The target is an odorant-binding protein from an insect of the group Neoptera. Proteins of this family carry small odor molecules through the fluid around sensory neurons.

Target sequence: MNWKLLCWFTLGIFVDVESLTKQQLRNTAKTLRKSCMGKTQVAEDLIKDIEKGIFIEDRDVMCYMACIYQMTQVVKNNKLNYEASIKQVDLMYPAELKEGLKKSIEKCKDVAKKYKDICEASFWTTKCVYEDNPKDFIFA

The binding site combines a largely hydrophobic stretch near the target's N-terminus with neighboring helices and loops that mix nonpolar, polar and charged side chains. A 75-residue minibinder lies across it, making most of its contacts through its first helix and a few through its second.

Starting binder: GPGDTPEEREERLRVLESLIDTVNMKAFVISLKIQDAMDKAPGDRARRAELRAALREVDRIKRAQVRILRAIFLN

Folding the sequences together gives this model.
């Protein structure tokens, strides 16, 4: 028996996981916000309006964004991972948002290469993604 | 497995990592749905207890699937 086919059968429990609705995504963002504020100690006033396009250049804000990416499993070897980001969007985001977001991520995929620091890479990549499609941008 | 070229082993490890990522990401999405259901049931202690048990079960299944994948791909 082909062991790759056997692996496919054992993964079947999770094969048809439906993505989140837009409301579920927003509620999840509130939970992630609380967790990452606790881990980074960032003041809420500095991060509350990121979804509105207010990107305050403060190290605590930048590391807060890195925390969000770490919790959503798109950071590998302390770097933003393009392929992981695309896979997570496909699994997590509702259909009406995922294609536009994937296009923005692709356009912004090289921004992180300018920074050795994950906090800075996260901040400038997120800002690039927001600026490419501000209307549909959702962030914690 | 025994007999692989270095190139075949490298590809096998790449596939393993991708499958583990998929398992972890799917478990995370399911856990987010369970957390959303908990948030919609404030004060319902029985329902919340069921949902906490479901979160533990998702984690158990995730760990079991990762273990199976490692056993298959590293042998």
């Amino acid at each position: 028996m082909n062991w790759k086919l056997l692996c496919w059968f054992t993964l079947g429990i999770f094969v048809d996981v439906e993505s989140l609705t837009k409301q579920q995504l927003r509620n999840t963002a509130k939970t992630l916000r609380k967790s990452c504020m606790g881990k980074t100690q960032v003041a809420e006033d500095l991060i509350k309006d990121i979804e509105k396009g207010i990107f305050i250049e403060d190290r605590d804000v930048m590391c807060y964004m890195a925390c969000i990416y770490q919790m959503t499993q798109v950071v590998k070897n302390n770097k933003l991972n393009y392929e992981a980001s695309i896979k997570q969007v496909d699994l997590m985001y509702p259909a009406e948002l995922k294609e536009g977001l994937k296009k923005s991520i692709e356009k912004c995929k090289d921004v992180a290469k300018k920074y050795k620091d994950i906090c800075e890479a996260s901040f400038w990549t997120t800002k690039c993604v927001y600026e490419d499609n501000p209307k549909d941008f959702i962030f914690a | 497995g025994p007999g692989d070229t270095p190139e075949e082993r490298e590809e096998r490890l790449r596939v393993l990592e991708s499958l583990i990522d998929t398992v972890n990401m799917k478990a995370f999405v399911i856990s987010l749905k369970i957390q959303d259901a908990m948030d919609k049931a404030p004060g319902d202690r029985a329902r919340r207890a069921e949902l906490r048990a479901a979160l533990r079960e998702v984690d158990r299944i995730k760990r079991a699937q990762v273990r199976i994948l490692r056993a298959i791909f590293l042998n």

Each round tests one or two substitutions in the binder against the incumbent, the best design so far. All structures and outcomes here are computed, and none has been measured in an experiment.

## Round 1: Met25→Ile

Against the incumbent, the Met25→Ile variant roughly ties on predicted affinity. Met25, in the binder's first helix, rests against the target's Ala84, Lys87, Gln88 and Leu91. The shorter, branched isoleucine gives up Ala84 but keeps the others, which suggests that either hydrophobic side chain can cover this patch. The starting design stays.

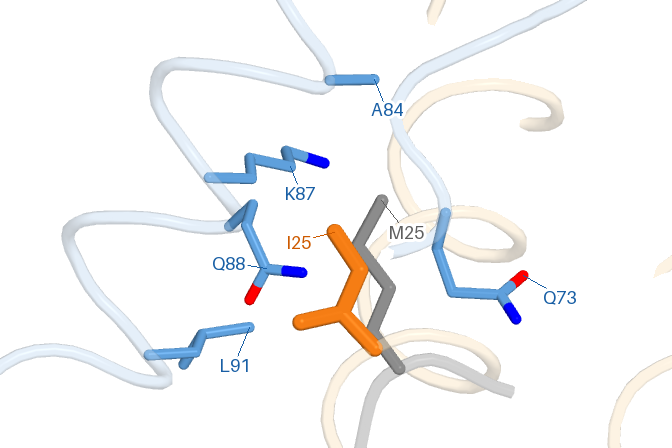
Met25→Ile beside the target's Ala84, Lys87, Gln88 and Leu91, with the old side chain in gray, the new one in orange and target residues in blue. Here and below, any dashes link polar atoms that lie close in one sampled model; only those that persist from model to model count as bonds in the text.

## Round 2: Ser18→Asn + Lys26→Arg

When you put Ser18→Asn + Lys26→Arg into the binder, modelled affinity holds about steady. Asparagine preserves serine's hydrogen bonds to the target's Lys87. Farther along the first helix, arginine still lies against the target's Phe14 and Leu91, but loses Val17 and the hydrogen bonds to the backbone of Phe14 and Val15. Those bonds appear dispensable in this combination, and neither substitution is kept.

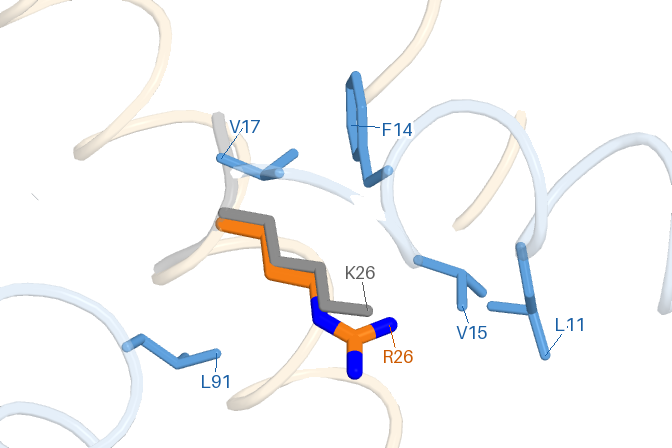
Lys26→Arg with the target's Phe14, Val15, Val17 and Leu91.

## Round 3: Leu32→Gly

Leu32→Gly is worth a look, because it severely impairs predicted binding. Leu32 reaches from the first helix to the target's Leu20, Thr28 and Met92. The glycine variant cannot be placed reliably on the target, so there are no new contacts to compare. Glycine removes the nonpolar side chain and tends to destabilize helices, and either effect could be responsible. Leucine stays.

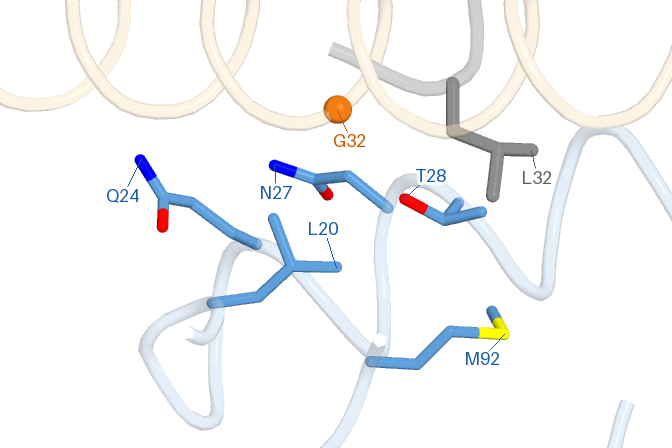
Leu32→Gly with the target's Leu20, Thr28 and Met92.

## Round 4: Asn24→Lys

Asn24→Lys is about neutral for computed binding. Both side chains only graze the target's Gln73, so the added length and positive charge seem to find little to work with. The incumbent is unchanged.

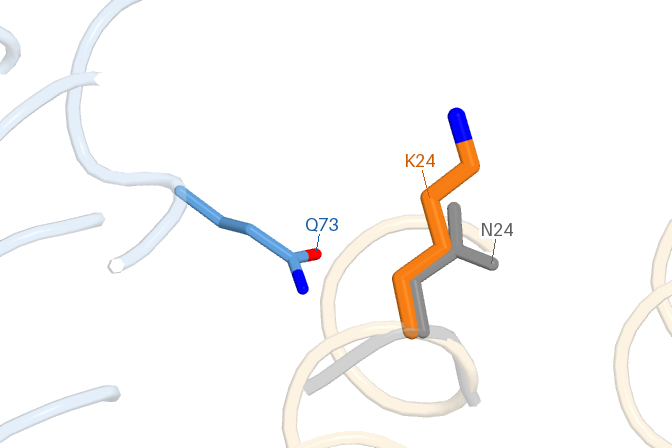
Asn24→Lys next to the target's Gln73.

## Round 5: Glu17→Asp + Met25→Ile

Once Glu17→Asp + Met25→Ile is in the sequence, affinity is expected to be higher. The binder's Glu17 has no consistent partner, and the shorter aspartate only brushes the target's Lys76. Ile25 trades the target's Ala84 for Gln73 while keeping Lys87, Gln88 and Leu91. Elsewhere, binder Asp21 settles against target Lys76 and binder Lys33 gains a hydrogen bond to the backbone of target Ser19, though binder Asp36 loses its bond to target Asn27.

Isoleucine alone ties in round 1, so Asp17 seems to matter, either by itself or in combination. Its own faint contact does not explain why. Both substitutions go forward.

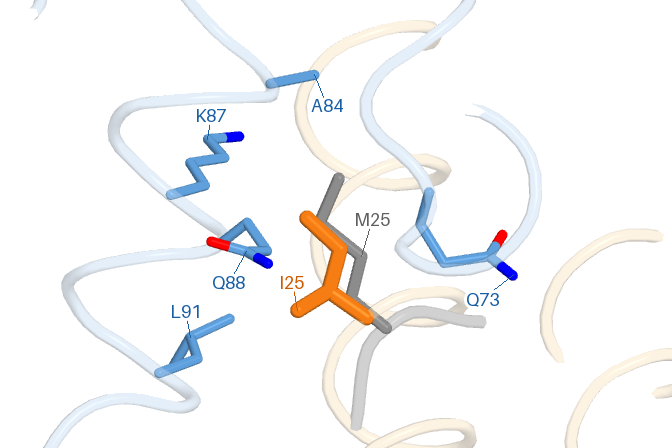
Met25→Ile with the target's Gln73, Ala84, Lys87, Gln88 and Leu91.

## Round 6: Phe28→Leu

For the Phe28→Leu variant, the predicted strength of binding grows sharply. The phenylalanine ring, on the first helix, touches the target's Met71, Thr72, Gln73 and Met92, whereas leucine here keeps only Thr72. Its neighbors make new contacts, however: binder Asn24 meets target Gln73, binder Val29 meets target Leu20, and binder Asp36 recovers its hydrogen bond to target Asn27.

Binder Lys26 and Lys33 give up a little contact, but one plausible reading is that the bulky ring keeps the helix from seating well. Leu28 joins the incumbent.

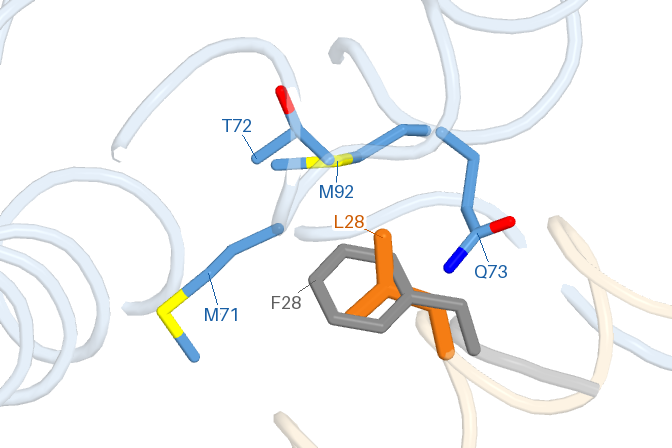
Phe28→Leu with the target's Met71, Thr72, Gln73 and Met92.

## Round 7: Asp21→Pro

Against the incumbent, the Asp21→Pro variant loses heavily on modelled affinity. Asp21 forms a salt bridge with the target's Lys76, while proline merely skims the target's Lys87. The backbone hydrogen bond between binder Ser18 and Lys87 disappears too. Proline has no charge and lacks the amide hydrogen a helix relies on, so it probably costs both the ion pair and the local geometry. Asp21 stays.

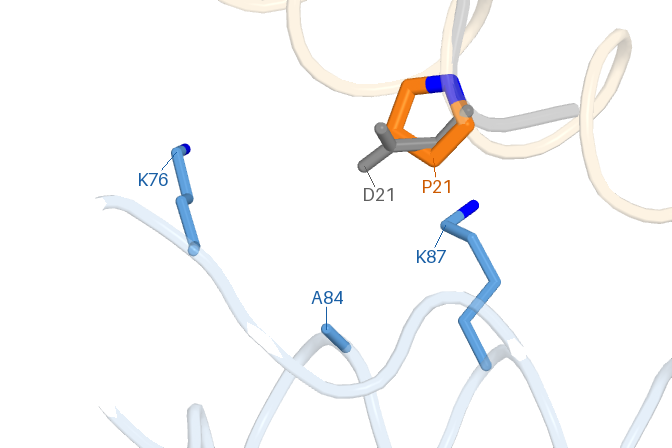
Asp21→Pro with the target's Lys76, Ala84 and Lys87.

## Round 8: Leu69→His

When you put Leu69→His into the binder, predicted affinity stays about level. Leu69, on the second helix, hardly reaches the target's Thr10. Histidine hydrogen-bonds to that threonine and leans on the target's Cys7 and Leu11. The cost of taking a polar ring out of water may offset these gains, and the substitution is left behind.

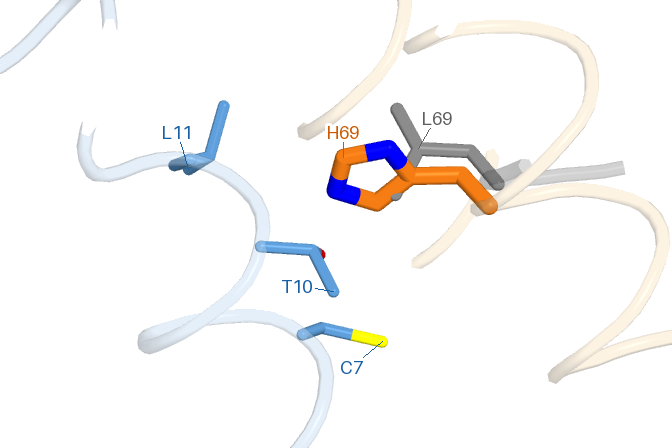
Leu69→His with the target's Cys7, Thr10 and Leu11.

## Round 9: Val15→Ile

Val15→Ile is worth a look, because it scarcely moves computed binding. Both residues sit against the target's Trp3 from early in the first helix. They are similarly branched and nonpolar, and the extra carbon finds no new partner. Valine remains.

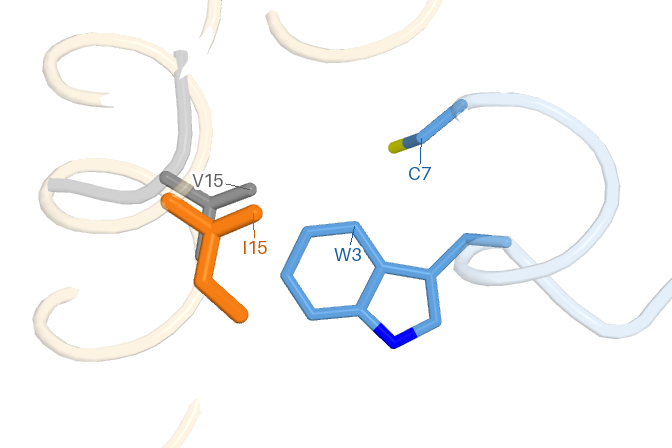
Val15→Ile with the target's Trp3 and Cys7.

## Round 10: Asp39→Met

Asp39→Met is favorable for predicted binding. Near the end of the first helix, aspartate makes only glancing contact with the target's Thr31. The longer methionine lies along the target's Asn27 and Lys30, and binder Asp36 picks up target Gln24, although binder Leu32 loses target Met92. The benefit could come from the new packing or from removing aspartate, a short, charged residue that suits helices poorly. Met39 is carried forward.

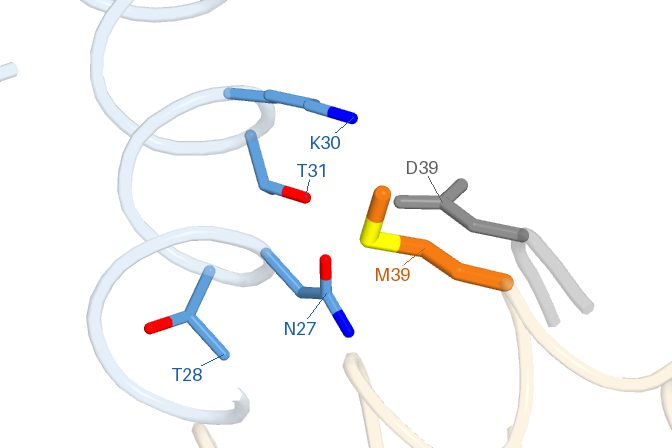
Asp39→Met with the target's Asn27, Lys30 and Thr31.

## Round 11: Val29→Leu

Once Val29→Leu is in the sequence, affinity is expected to be lower. Val29 sits in the middle of the interface against the target's Val17, Leu20 and Met92. Leucine keeps all of these and adds the target's Ser19, so lost contacts cannot explain the drop. The larger side chain may crowd a space that valine already fills. The incumbent keeps Val29.

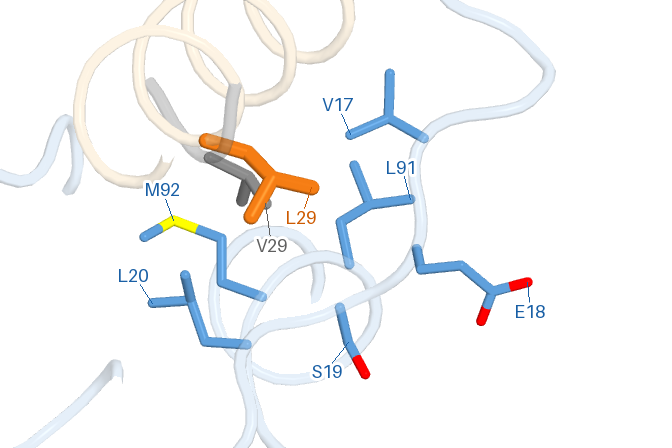
Val29→Leu with the target's Val17, Ser19, Leu20 and Met92.

## Round 12: Asn24→Lys + Met39→Glu

For the Asn24→Lys + Met39→Glu variant, the modelled strength of binding persists with little change. Lysine touches the target's Gln73, as asparagine now does. Glutamate gives up methionine's contacts with the target's Asn27 and Lys30 and finds no lasting replacement. That hints that round 10 owes more to removing aspartate than to methionine's packing, though the paired substitution leaves room for doubt. Neither is adopted.

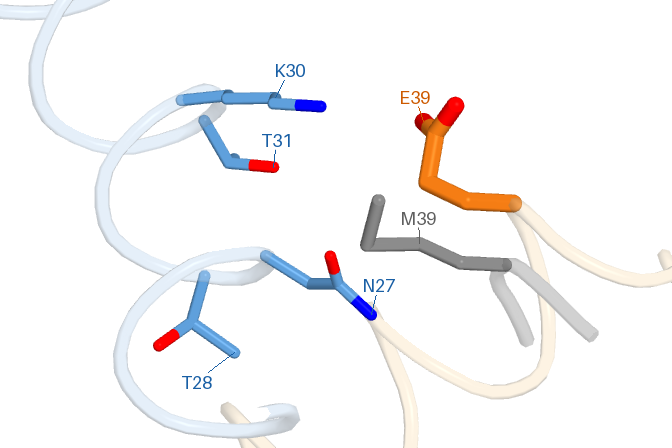
Met39→Glu with the target's Asn27, Lys30 and Thr31.

## Round 13: Ser18→Arg

Against the incumbent, the Ser18→Arg variant loses on predicted affinity. Arginine retains the backbone hydrogen bond with the target's Lys87 but drops the one made by serine's side chain. It also brings a positive charge close to that lysine, which probably adds to the penalty. Serine stays.

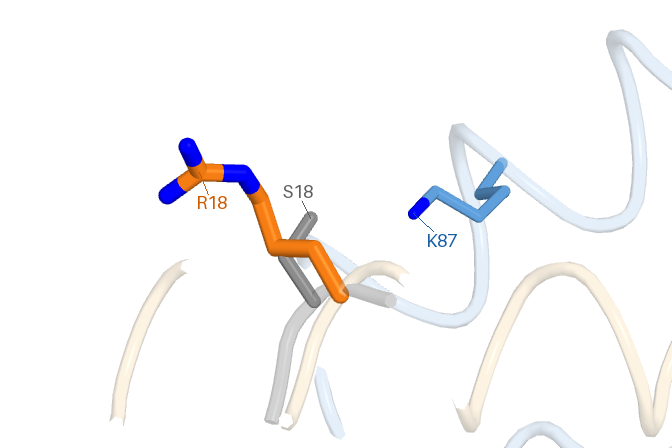
Ser18→Arg next to the target's Lys87.

## Round 14: Asp21→Arg + Ile68→Val

When you put Asp21→Arg + Ile68→Val into the binder, computed affinity falls steeply. Arginine forfeits the salt bridge to the target's Lys76, instead bonding to the backbone of target Gln73 and resting on Ala84 and Lys87. On the second helix, the smaller valine loses isoleucine's contact with the target's Phe9.

The two effects cannot be separated here. Still, the charge reversal is the likelier cause, since round 7 also removes this salt bridge and fares very badly. Both substitutions are dropped.

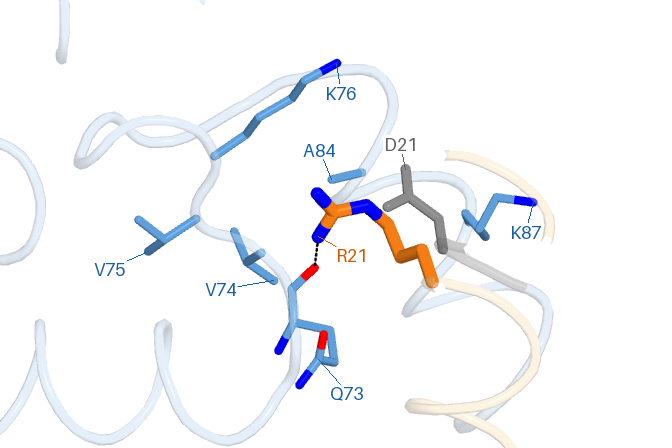
Asp21→Arg with the target's Gln73, Lys76, Ala84 and Lys87.

## Round 15: Ile25→Asn

Ile25→Asn is worth a look, because it greatly weakens predicted binding. Ile25 nestles among the target's Gln73, Lys87, Gln88 and Leu91, and with asparagine no trustworthy bound arrangement emerges. Lysine and glutamine have polar tips, but their carbon stems can form a greasy surface alongside leucine. That would explain why methionine and isoleucine both suit this spot and a small amide does not. Ile25 is retained.

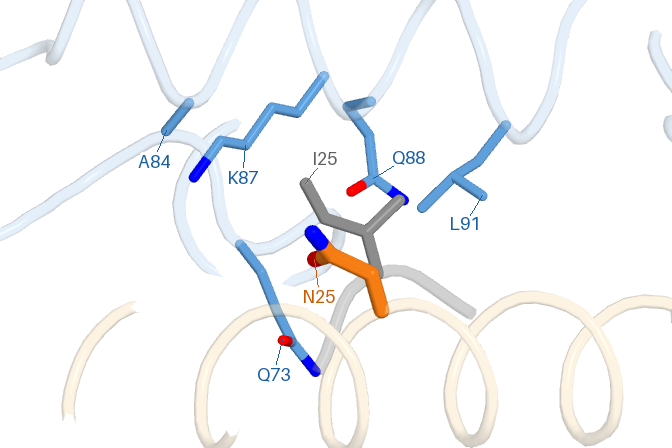
Ile25→Asn with the target's Gln73, Lys87, Gln88 and Leu91.

## Round 16: Gln35→Ile

Gln35→Ile is favorable for modelled binding. Glutamine, late in the first helix, just brushes the target's Thr31, while isoleucine fits against both Thr28 and Thr31. Each threonine carries a methyl group, which likely makes a good partner for a compact nonpolar side chain. Ile35 enters the incumbent.

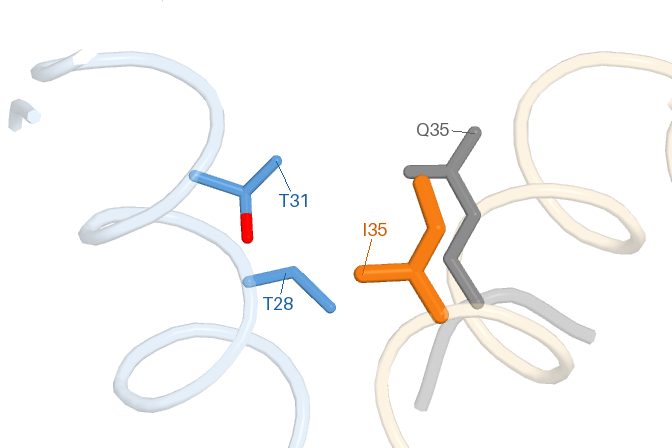
Gln35→Ile with the target's Thr28 and Thr31.

## Round 17: Met39→His + Lys40→Asn

Once Met39→His + Lys40→Asn is in the sequence, affinity is expected to be essentially unchanged. Histidine keeps methionine's contact with the target's Asn27 and adds a hydrogen bond to it. Binder position 40 stays peripheral, with lysine grazing the target's Gln23 and Asn27, and asparagine only Asn27. This end of the helix seems to accept varied chemistry, and the incumbent stands.

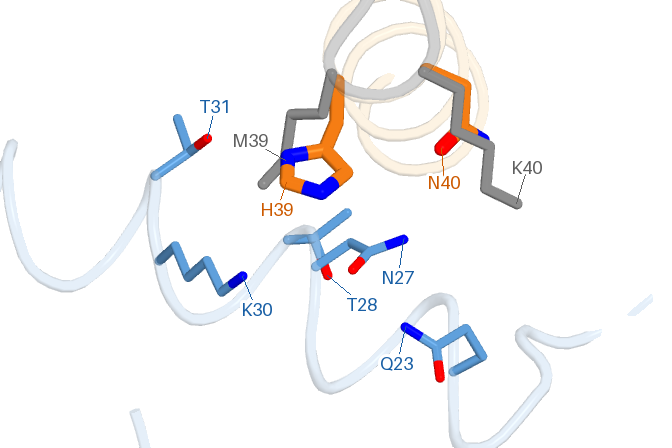
Met39→His + Lys40→Asn with the target's Gln23, Asn27, Lys30 and Thr31.

## The resulting design

The best design overall is the one from round 16, carrying Glu17→Asp + Met25→Ile + Phe28→Leu + Gln35→Ile + Asp39→Met. It is predicted to bind far better than the starting design, and its interface is modelled with confidence.

Final binder: GPGDTPEEREERLRVLDSLIDTVNIKALVISLKIIDAMMKAPGDRARRAELRAALREVDRIKRAQVRILRAIFLN

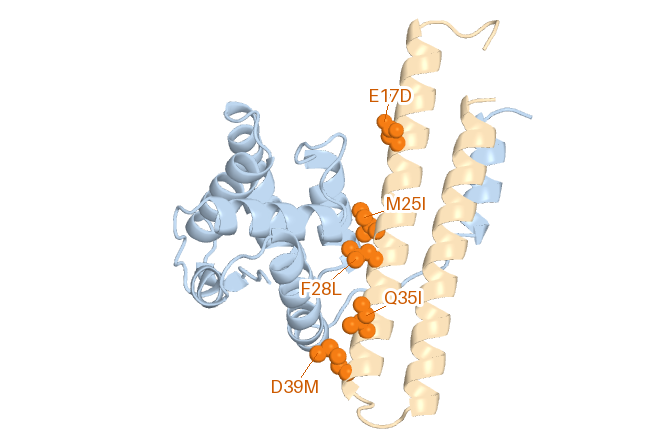
The whole final complex, with the target in pale blue, the binder in pale orange and the side chains that differ from the start as orange spheres.

## What this target wants from a binder

The predictions favor a helix with a stripe of well-sized nonpolar side chains. On the binder, that means isoleucine or methionine at 25 for the patch around target Leu91, leucine at 28 beside target Thr72, valine at 29 and leucine at 32 near target Leu20, and isoleucine at 35 against target Thr28 and Thr31. Extra bulk, such as phenylalanine at 28 or leucine at 29, is disfavored even though it touches more of the target.

Beside that stripe, the predictions favor aspartate at binder position 21 to pair with target Lys76, and a small, neutral hydrogen-bonding residue at 18 for target Lys87. Aspartate is preferred to glutamate at binder position 17, at least alongside Ile25. Methionine is preferred to aspartate at 39, where variants carrying glutamate or histidine do about as well. Binder positions 15, 24 and 69 tolerate the alternatives tried.

The binder changes to avoid, going by the predictions, are glycine at 32, asparagine at 25, proline at 21, and arginine at 18 and probably at 21, where it would face the target's lysines.